Nanobody substitutions against a C-methyltransferase domain-containing protein

The target is a C-methyltransferase domain-containing protein from the Cyanobacteriota/Melainabacteria group.

Target sequence, possibly a single domain of the protein: MIKGIKMQYFEEFLKKINFEKQLKKMAKVYKNKKILIYGAGSFYEVLHSNYDLSCLNIIGISDKNKTAGNVQTLYGYPAIKPGDIKKINPDVILVGLPDPIYLIEALKIDYSGIKIAPLVNKDRIEFLREILKI

Starting nanobody (VHH), numbered sequentially along the chain: QVQLVESGGGVVQAGGSLRLSCAASGSTFRIYRMAWYRQAPGNVRRLVAAIRVKDGSTNYEDSVRGRFTISRDNAENTVSLQMNSLKPEDTAIYYCNVQGHPRSPAYDDGSWGQGTQVTVSS

Predicted starting complex, target first:
């Protein structure tokens, strides 16, 4: 039940920012792009449980801790070790954290040449700014 | 828990065709996406093709675009992969995959089939 309080907070946040509308726009922006999700903690669990992410071409999920061992699948996708991300060669890595800035900067160093962006933007202006960086 | 039954794999000469089929049964209440992945020895499992249930849109790996066609039968929850102009590099174990409304996050291996071998000889 302690987990439930945190999950409820994430659910309310996602409704407040209208993530459903944001997701529809991302589906257009990332049409036909190979997407890898990085960060599969409790925030991503809320996204996966409450939203239809099938509009995004998610080809796998990676997480520093959860995909390090012998785990083959995560949330119904292939579990990709961080060291195998370049082999998958995604067009974009979307970071599934509520506060992704530091992880994004670290991933840009590790995976230069691959677009790194947040899966969830805090508001409409941040979302438009990210799209225009194309 | 979804159960997936794959069929249609086998050995074929280069230039040949195969059709893979996968039927989903069990707790399949809200399937959002059906897909085929493949894995060659020593490599990671890679997406080959996916089809979205809601609108029928498809995505293909670049190396199979134009040669492979994914299709779905809504009435039977069956997904198929028509593979034409097969090449030796298509040799792999092919896995059926479904993505649905989550019941058990993280550790639910029930969304994958057991795999079917496709071998393309020169």
């Amino acid at each position: 039940m302690i987990k439930g309080i945190k999950m409820q907070y994430f659910e309310e946040f996602l409704k407040k920012i209208n993530f459903e509308k944001q997701l529809k726009k991302m589906a257009k922006v990332y049409k036909n792009k190979k997407i890898l999700i990085y960060g599969a903690g409790s925030f991503y669990e809320v996204l996966h449980s409450n939203y239809d992410l099938s509009c995004l071409n998610i080809i796998g999920i990676s997480d520093k801790n959860k995909t390090a061992g012998n785990v083959q699948t995560l949330y119904g996708y292939p579990a990709i070790k961080p060291g195998d991300i370049k082999k998958i060669n995604p067009d974009v890595i979307l970071v599934g954290l509520p506060d992704p800035i530091y992880l994004i900067e670290a991933l840009k160093i590790d995976y230069s040449g691959i677009k790194i962006a947040p899966l969830v933007n805090k508001d409409r202006i941040e979302f438009l700014r990210e799209i225009l960086k194309i | 828990q979804v159960q997936l039954v794959e069929s249609g794999g086998g050995v074929v000469q280069a230039g040949g065709s195969l059709r893979l089929s996968c039927a989903a049964s069990g707790s399949t209440f809200r399937i959002y996406r059906m897909a085929w992945y493949r894995q060659a020895p020593g490599n990671v499992r890679r997406l080959v093709a996916a089809i979205r249930v809601k609108d029928g849109s498809t995505n293909y790996e670049d190396s199979v675009r134009g040669r492979f066609t994914i299709s779905r039968d809504n009435a039977e929850n069956t997904v198929s992969l028509q593979m034409n102009s097969l090449k030796p590099e298509d040799t792999a174990i092919y896995y059926c995959n479904v993505q649905g409304h989550p019941r058990s996050p993280a550790y639910d291996d029930g969304s994958w089939g057991q795999g079917t071998q496709v071998t393309v000889s020169s």

All structures here are computed rather than measured, as is every verdict on whether a substitution strengthens binding, weakens it or leaves it alone.

Design 1. With Y32K+P105T, predicted affinity is higher than for the starting nanobody, and this design becomes the baseline, the best so far on which further substitutions are made. In the binder's CDR1, Tyr32 rests against target Asp52, and Lys32 does the same. Position 105 in CDR3 has no lasting contact as either proline or threonine, while binder Gln99 gains contact with target Gly76. A positive lysine plausibly suits the acidic neighbor, but no salt bridge appears, and neither substitution can be credited alone.

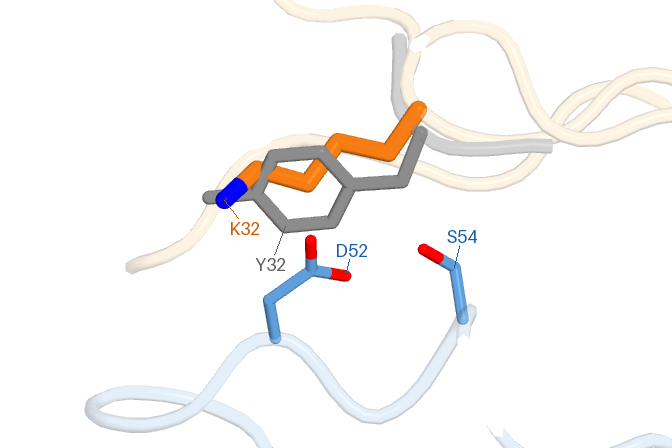
Y32K beside target Asp52 and Ser54, with the old side chain in gray, the new one in orange and target residues in blue. Throughout, dashed lines are the polar contacts of just the one model drawn; the text follows the consensus of the predictions, so the two can differ.

Design 2. Q99H makes predicted binding weaker, so the baseline stays. Binder Gln99, in CDR3, hydrogen-bonds to the backbone of target Tyr75 and lies against target Gly76 and Tyr77. Histidine keeps these contacts and adds a hydrogen bond to the Gly76 backbone. Elsewhere, binder Pro102 gains contact with target Tyr51, but binder Arg52 loses its salt bridge to target Asp52. Accommodating the ring may cost more across the interface than the added bond returns.

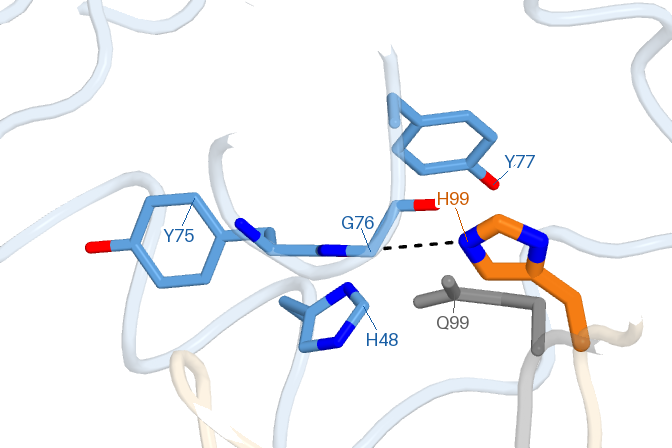
Q99H with target His48, Tyr75, Gly76 and Tyr77.

Design 3. D108H improves the modelled interface and is carried forward. Asp108 in the binder's CDR3 only grazes target Tyr75 and Gly76, whereas histidine settles against Tyr75. Binder Gln99 also gains a hydrogen bond to target Tyr77. A largely neutral ring is probably a better partner for tyrosine than a carboxylate, which is costly to take out of water.

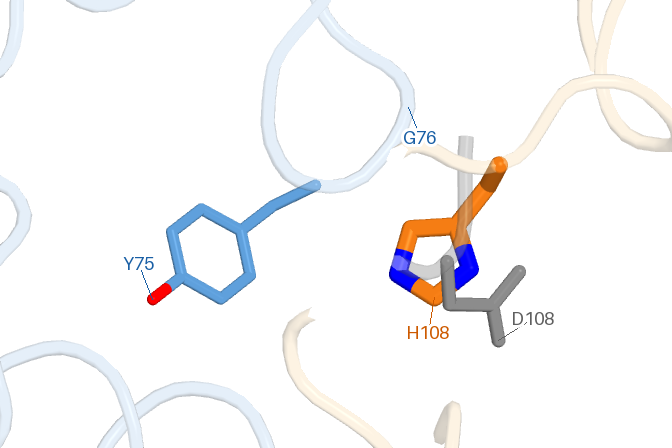
D108H next to target Tyr75 and Gly76.

Design 4. Computed binding goes down with Q99L+G100P, and the pair is dropped. Leu99 touches target Ser54 and Tyr77 but lacks glutamine's hydrogen bonds to Tyr77 and the target's Gly76 backbone. Binder position 100 makes no stable contact before or after. In the framework, Trp112 gains a hydrogen bond to target Thr73 but leaves target Gly76 and Tyr77, and binder Arg45 leaves target Pro78. Leucine's shape or proline's restriction of the loop could be responsible, and the two cannot be separated here.

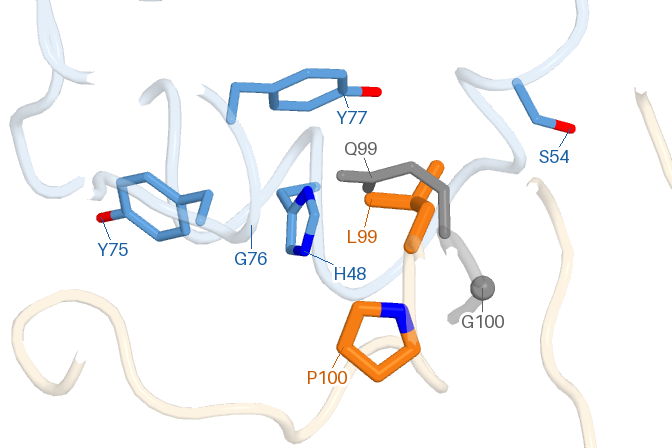
Q99L+G100P among target His48, Ser54, Tyr75, Gly76 and Tyr77.

Design 5. S111D is expected to reduce affinity and is not kept. Neither serine nor aspartate at this CDR3 position holds a consistent contact with the target, so the contacts do not explain the decline.

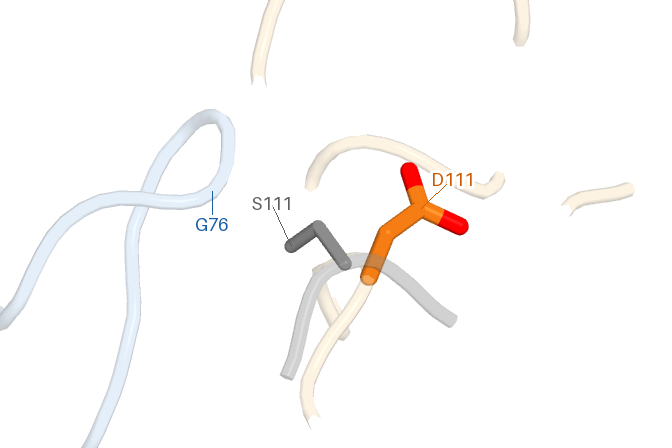
S111D shown with target Gly76.

Design 6. Y107S leaves predicted affinity about the same, and the baseline keeps its tyrosine. Position 107 in CDR3 has no settled contact with either side chain, which may be why removing the ring is tolerated. Binder Gln99 loses its hydrogen bond to target Tyr77 at no evident cost.

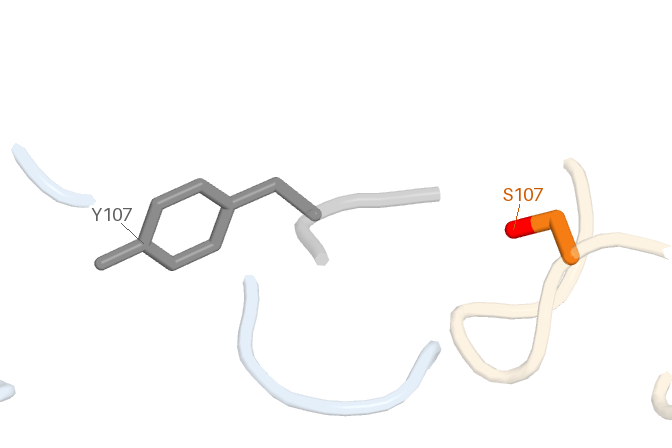
Y107S, with the old binder laid onto the new pose and no target residue near enough to draw.

Design 7. With R33N+S104Y the modelled interface deteriorates sharply, and the baseline stands. Arg33 in the binder's CDR1 lightly touches target Ser54, Asn57 and Ile58, while Ser104 in CDR3 has no regular partner. The variant cannot be placed reliably on the target, so its contacts are unknown. Arginine may matter more than its light contacts suggest, or a bulky tyrosine may disturb CDR3.

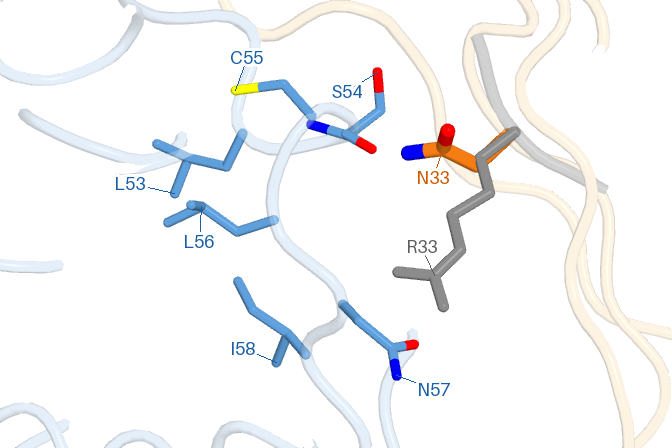
R33N laid onto the earlier design's pose, with target residues Leu53 through Ile58.

Design 8. For Y107V, predicted affinity is lower, and the substitution is discarded. Like the tyrosine, Val107 makes no persistent target contact. The hydrogen bond from binder Gln99 to target Tyr77 disappears, but it also disappears with serine at 107, without penalty. The contacts therefore leave the difference unexplained, although valine's branching next to the backbone might suit this part of the loop less well.

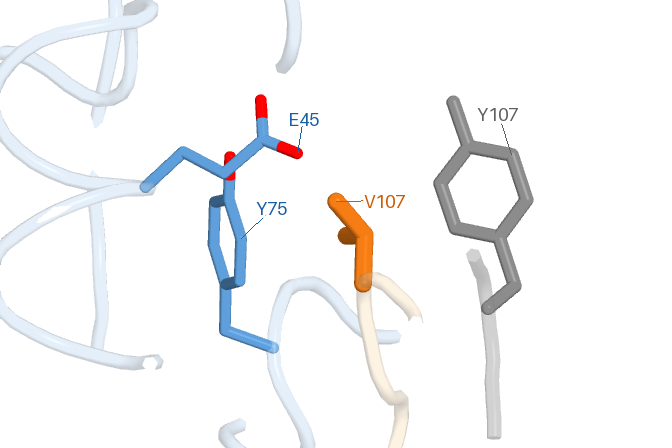
Y107V with target Glu45 and Tyr75, the old binder laid onto the new pose.

Design 9. N59A makes predicted binding much weaker, so the binder keeps Asn59. This CDR2 residue lies against target Asn57, and alanine still touches that residue. Binder Gln99 again loses its bond to target Tyr77, which hardly accounts for so large a drop. One possibility is that the longer, polar amide complements the target's asparagine in a way a methyl group cannot.

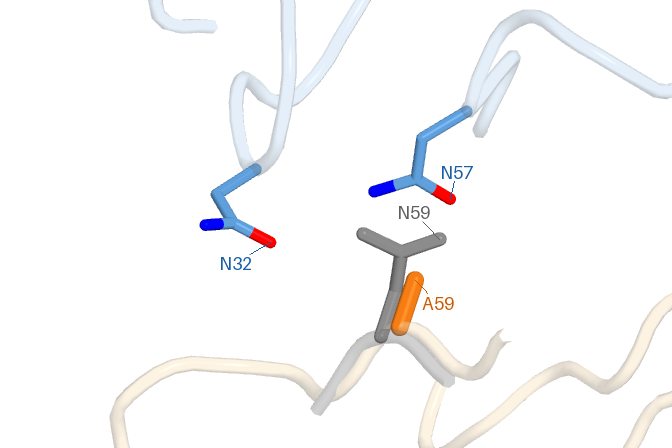
N59A near target Asn32 and Asn57.

Design 10. K32R+R33E is expected to reduce affinity greatly and is set aside. In the baseline, binder Lys32 brushes target Asp52 and Ser54, and binder Arg33 brushes target Ser54, Asn57 and Ile58. No dependable binding arrangement emerges for the variant. Reversing the charge at 33 near a stretch containing an aspartate could be unfavorable. Loss of Arg33 is shared with design 7, but in both cases another substitution accompanies it.

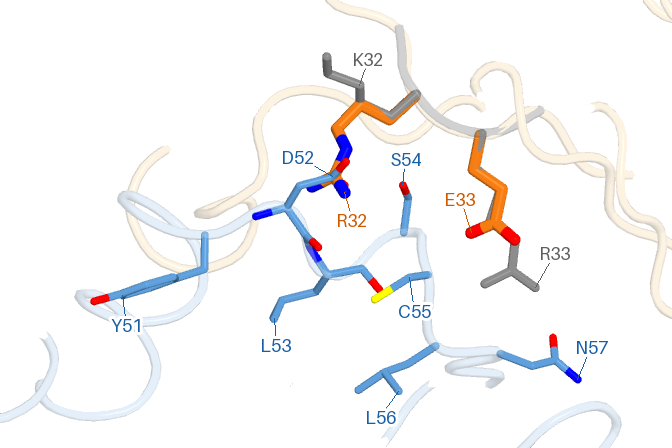
K32R+R33E laid onto the earlier design's pose, with target residues Tyr51 through Asn57.

Design 11. Computed binding goes down steeply with R33G+Q99R, and neither substitution is retained. Glycine removes the side chain at binder position 33, and a long, charged arginine replaces the glutamine that fits against target Gly76 and Tyr77. The resulting complex is too uncertain for its contacts to be read. The outcome fits a need for Arg33, though crowding at 99 could also contribute.

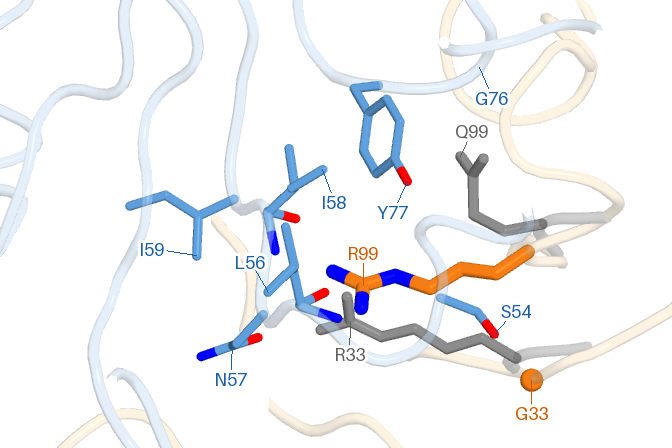
R33G+Q99R laid onto the earlier design's pose, with target residues including Ser54, Asn57, Ile58, Gly76 and Tyr77.

Design 12. R33I+Y107W gives far lower predicted affinity, leaving the baseline in place. Isoleucine lacks the reach and charge of binder Arg33, and tryptophan enlarges a CDR3 side chain that has no firm contact in the baseline. This variant also lacks a trustworthy placement. Arg33 has now been replaced by asparagine, glutamate, glycine and isoleucine with the same result. The accompanying substitution differs each time, so loss of arginine is the likeliest common cause, though it is not isolated.

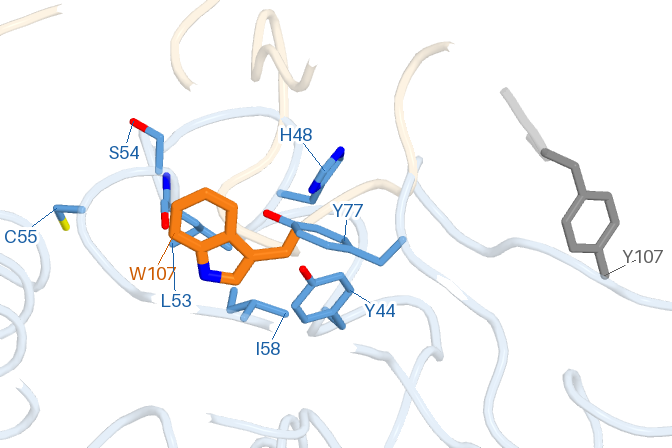
Y107W laid onto the earlier design's pose, with target residues including Tyr44, His48, Ser54 and Tyr77.

Design 13. The modelled interface deteriorates with Y107N+H108R, which is not adopted. Binder His108 rests on target Tyr75. Arg108 keeps that contact and adds a salt bridge to target Glu45 and a main-chain hydrogen bond with target Gly76. Binder position 107 still has no stable partner, and binder Gln99 loses its bond to target Tyr77. The added contacts do not explain a decline. The cost of immobilizing a flexible arginine, or an effect of asparagine on the loop, may outweigh them.

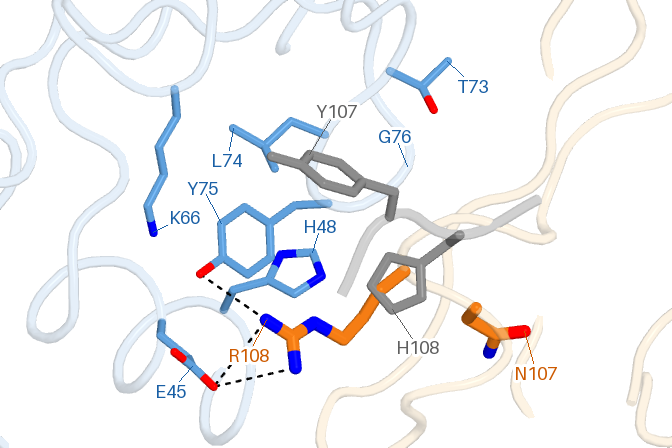
Y107N+H108R with target residues including Glu45, His48, Tyr75 and Gly76.

Design 14. Q99V makes predicted binding much stronger and joins the baseline. Valine gives up glutamine's hydrogen bonds to target Gly76 and Tyr77 but stays against both residues, and the nanobody shifts on the target. Binder Arg33 now meets target Tyr77, binder Tyr37 hydrogen-bonds to the backbone of target Ile59, and binder Val44 gains contact with target Lys87. In exchange, binder Arg45 leaves target Pro78, and binder Trp112 leaves target Gly76 and Tyr77. A compact nonpolar side chain probably allows better seating than glutamine or histidine does. Leucine is also nonpolar, but it is larger and comes with a proline substitution in design 4.

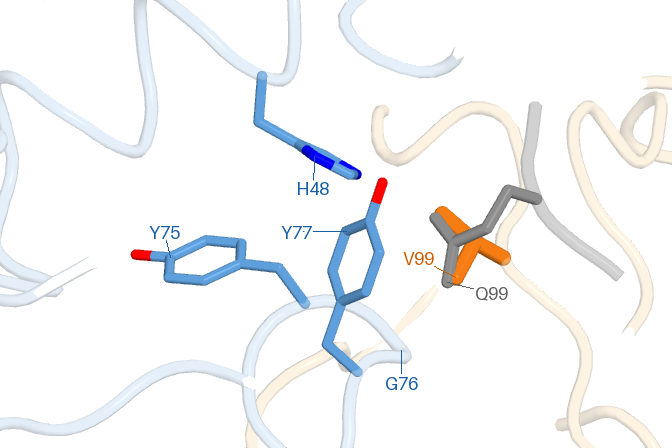
Q99V with target His48, Tyr75, Gly76 and Tyr77.

Design 15. With G100R, predicted affinity is far lower, and glycine stays. Binder Gly100 only skims target His48, and arginine finds no lasting contact at all. So small a contact change does not explain the size of the loss. The loop may need glycine's backbone freedom or small volume next to binder Val99.

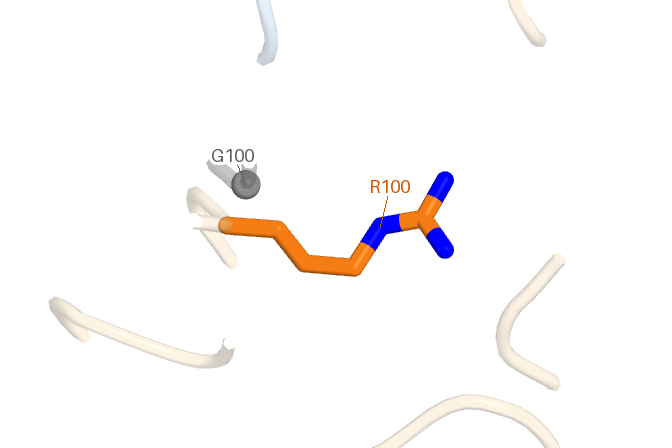
G100R, with no target residue close enough to be shown.

Design 16. S111N sends computed binding down and is not carried forward. Binder Ser111 grazes target Thr73, and asparagine extends that faint contact to target Asn70 and Gln72. Binder His108 gains contact with target Tyr75, and binder Gly110 forms a main-chain hydrogen bond with target Thr73. However, binder Tyr107 loses the packing and main-chain bond it now has with target Tyr75, and binder Tyr37 loses its bond to target Ile59. The rearrangement appears to trade away more useful contacts than it creates.

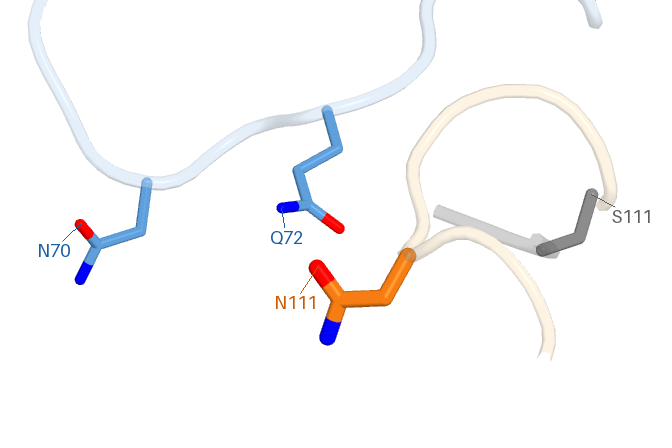
S111N with target Asn70 and Gln72, the old binder laid onto the new pose.

Design 17. Predicted binding is weaker with R52Q+P102N, so the baseline is unchanged. Arg52 in the binder's CDR2 forms a salt bridge with target Asp52, hydrogen-bonds to target Ser54 and lies along Ser54 and Cys55. Glutamine makes only a hydrogen bond to the Ser54 backbone, and binder Asn102 loses proline's contact with target His48. As the nanobody shifts, its Arg33 exchanges target Ile58 and Tyr77 for Ser54, and its Tyr37 loses the bond to target Ile59. New contacts from binder Gln39 to target Gln72 and from binder Val44 to target Ile80 apparently do not compensate. The missing salt bridge is a plausible cause, but either substitution could contribute.

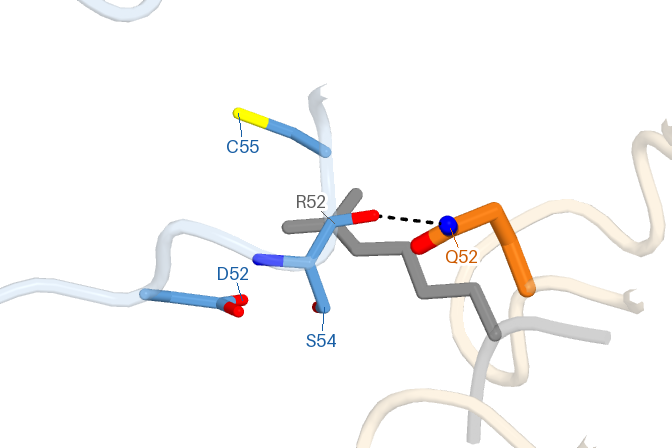
R52Q facing target Asp52, Ser54 and Cys55.

Design 18. P102D leaves computed binding essentially level, and the baseline retains proline. Binder Pro102 sits against target His48, which aspartate only just reaches. Binder Trp112 gains a hydrogen bond to target Thr73, while binder Tyr107 loses its main-chain bond with target Tyr75. These changes may offset each other, and close contact with target His48 seems dispensable.

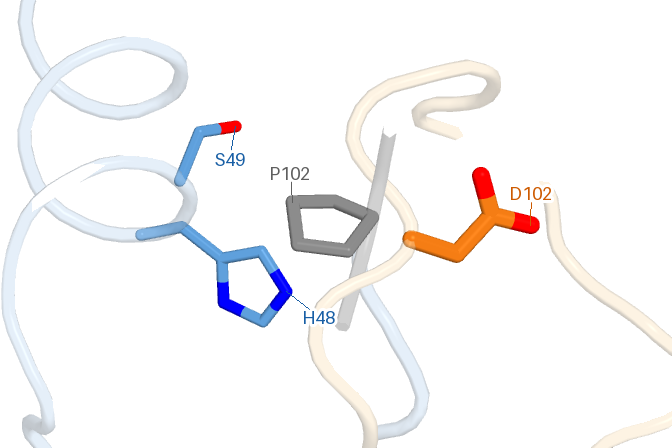
P102D beside target His48 and Ser49.

The best design overall is design 14, which carries Y32K+Q99V+P105T+D108H. Its predicted binding is much stronger than that of the starting nanobody, and its interface is modelled with confidence.

Final sequence: QVQLVESGGGVVQAGGSLRLSCAASGSTFRIKRMAWYRQAPGNVRRLVAAIRVKDGSTNYEDSVRGRFTISRDNAENTVSLQMNSLKPEDTAIYYCNVVGHPRSTAYHDGSWGQGTQVTVSS

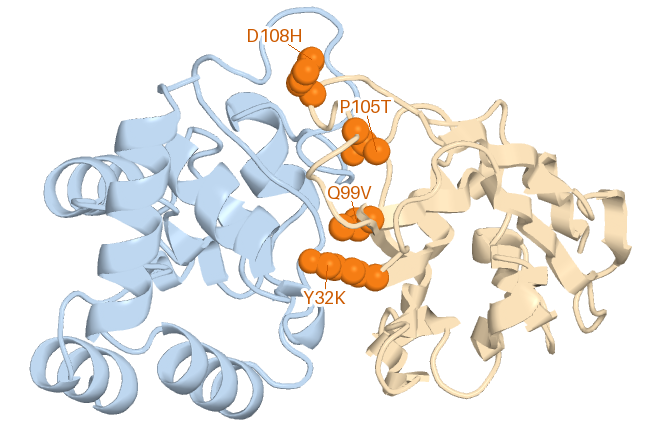
The whole final complex, with the target in pale blue, the binder in pale orange and the side chains that differ from the start as orange spheres.

The predictions favor a binder that covers the target's Asp52 to Ile59 and Gln72 to Pro78 stretches using both CDRs and framework. The clearest gain comes from a small, branched, nonpolar valine at binder position 99, against target Gly76 and Tyr77. Nearby, binder Asn97 and Tyr107 hydrogen-bond to the target backbone at Gly76 and Tyr75, respectively. Histidine is preferred to aspartate at binder position 108, while Lys32 and Thr105 are supported only as a pair.

Along the first stretch, the predictions favor polar and positive binder side chains: Asn59 against target Asn57, Arg52 paired with target Asp52, and Arg33 reaching the backbone of target Ile58. The evidence for both arginines comes from combined substitutions. In the framework, Tyr37 and Leu47 meet target Ile59, Tyr37 and Trp112 meet target Pro78, and Val44 and Arg46 engage the target helix around Lys87. These mostly aromatic and aliphatic residues are never varied, so their role is inferred from contacts alone.

The predictions argue against replacing binder Arg33, shortening Asn59 to alanine, or introducing histidine at 99, arginine at 100, valine at 107, or aspartate or asparagine at 111. Aspartate at 102 is tolerated, as is serine at 107 before Q99V shifts the pose. Overall, the modelled interface seems to benefit more from side chains that let the whole nanobody seat well than from extra local hydrogen bonds or salt bridges.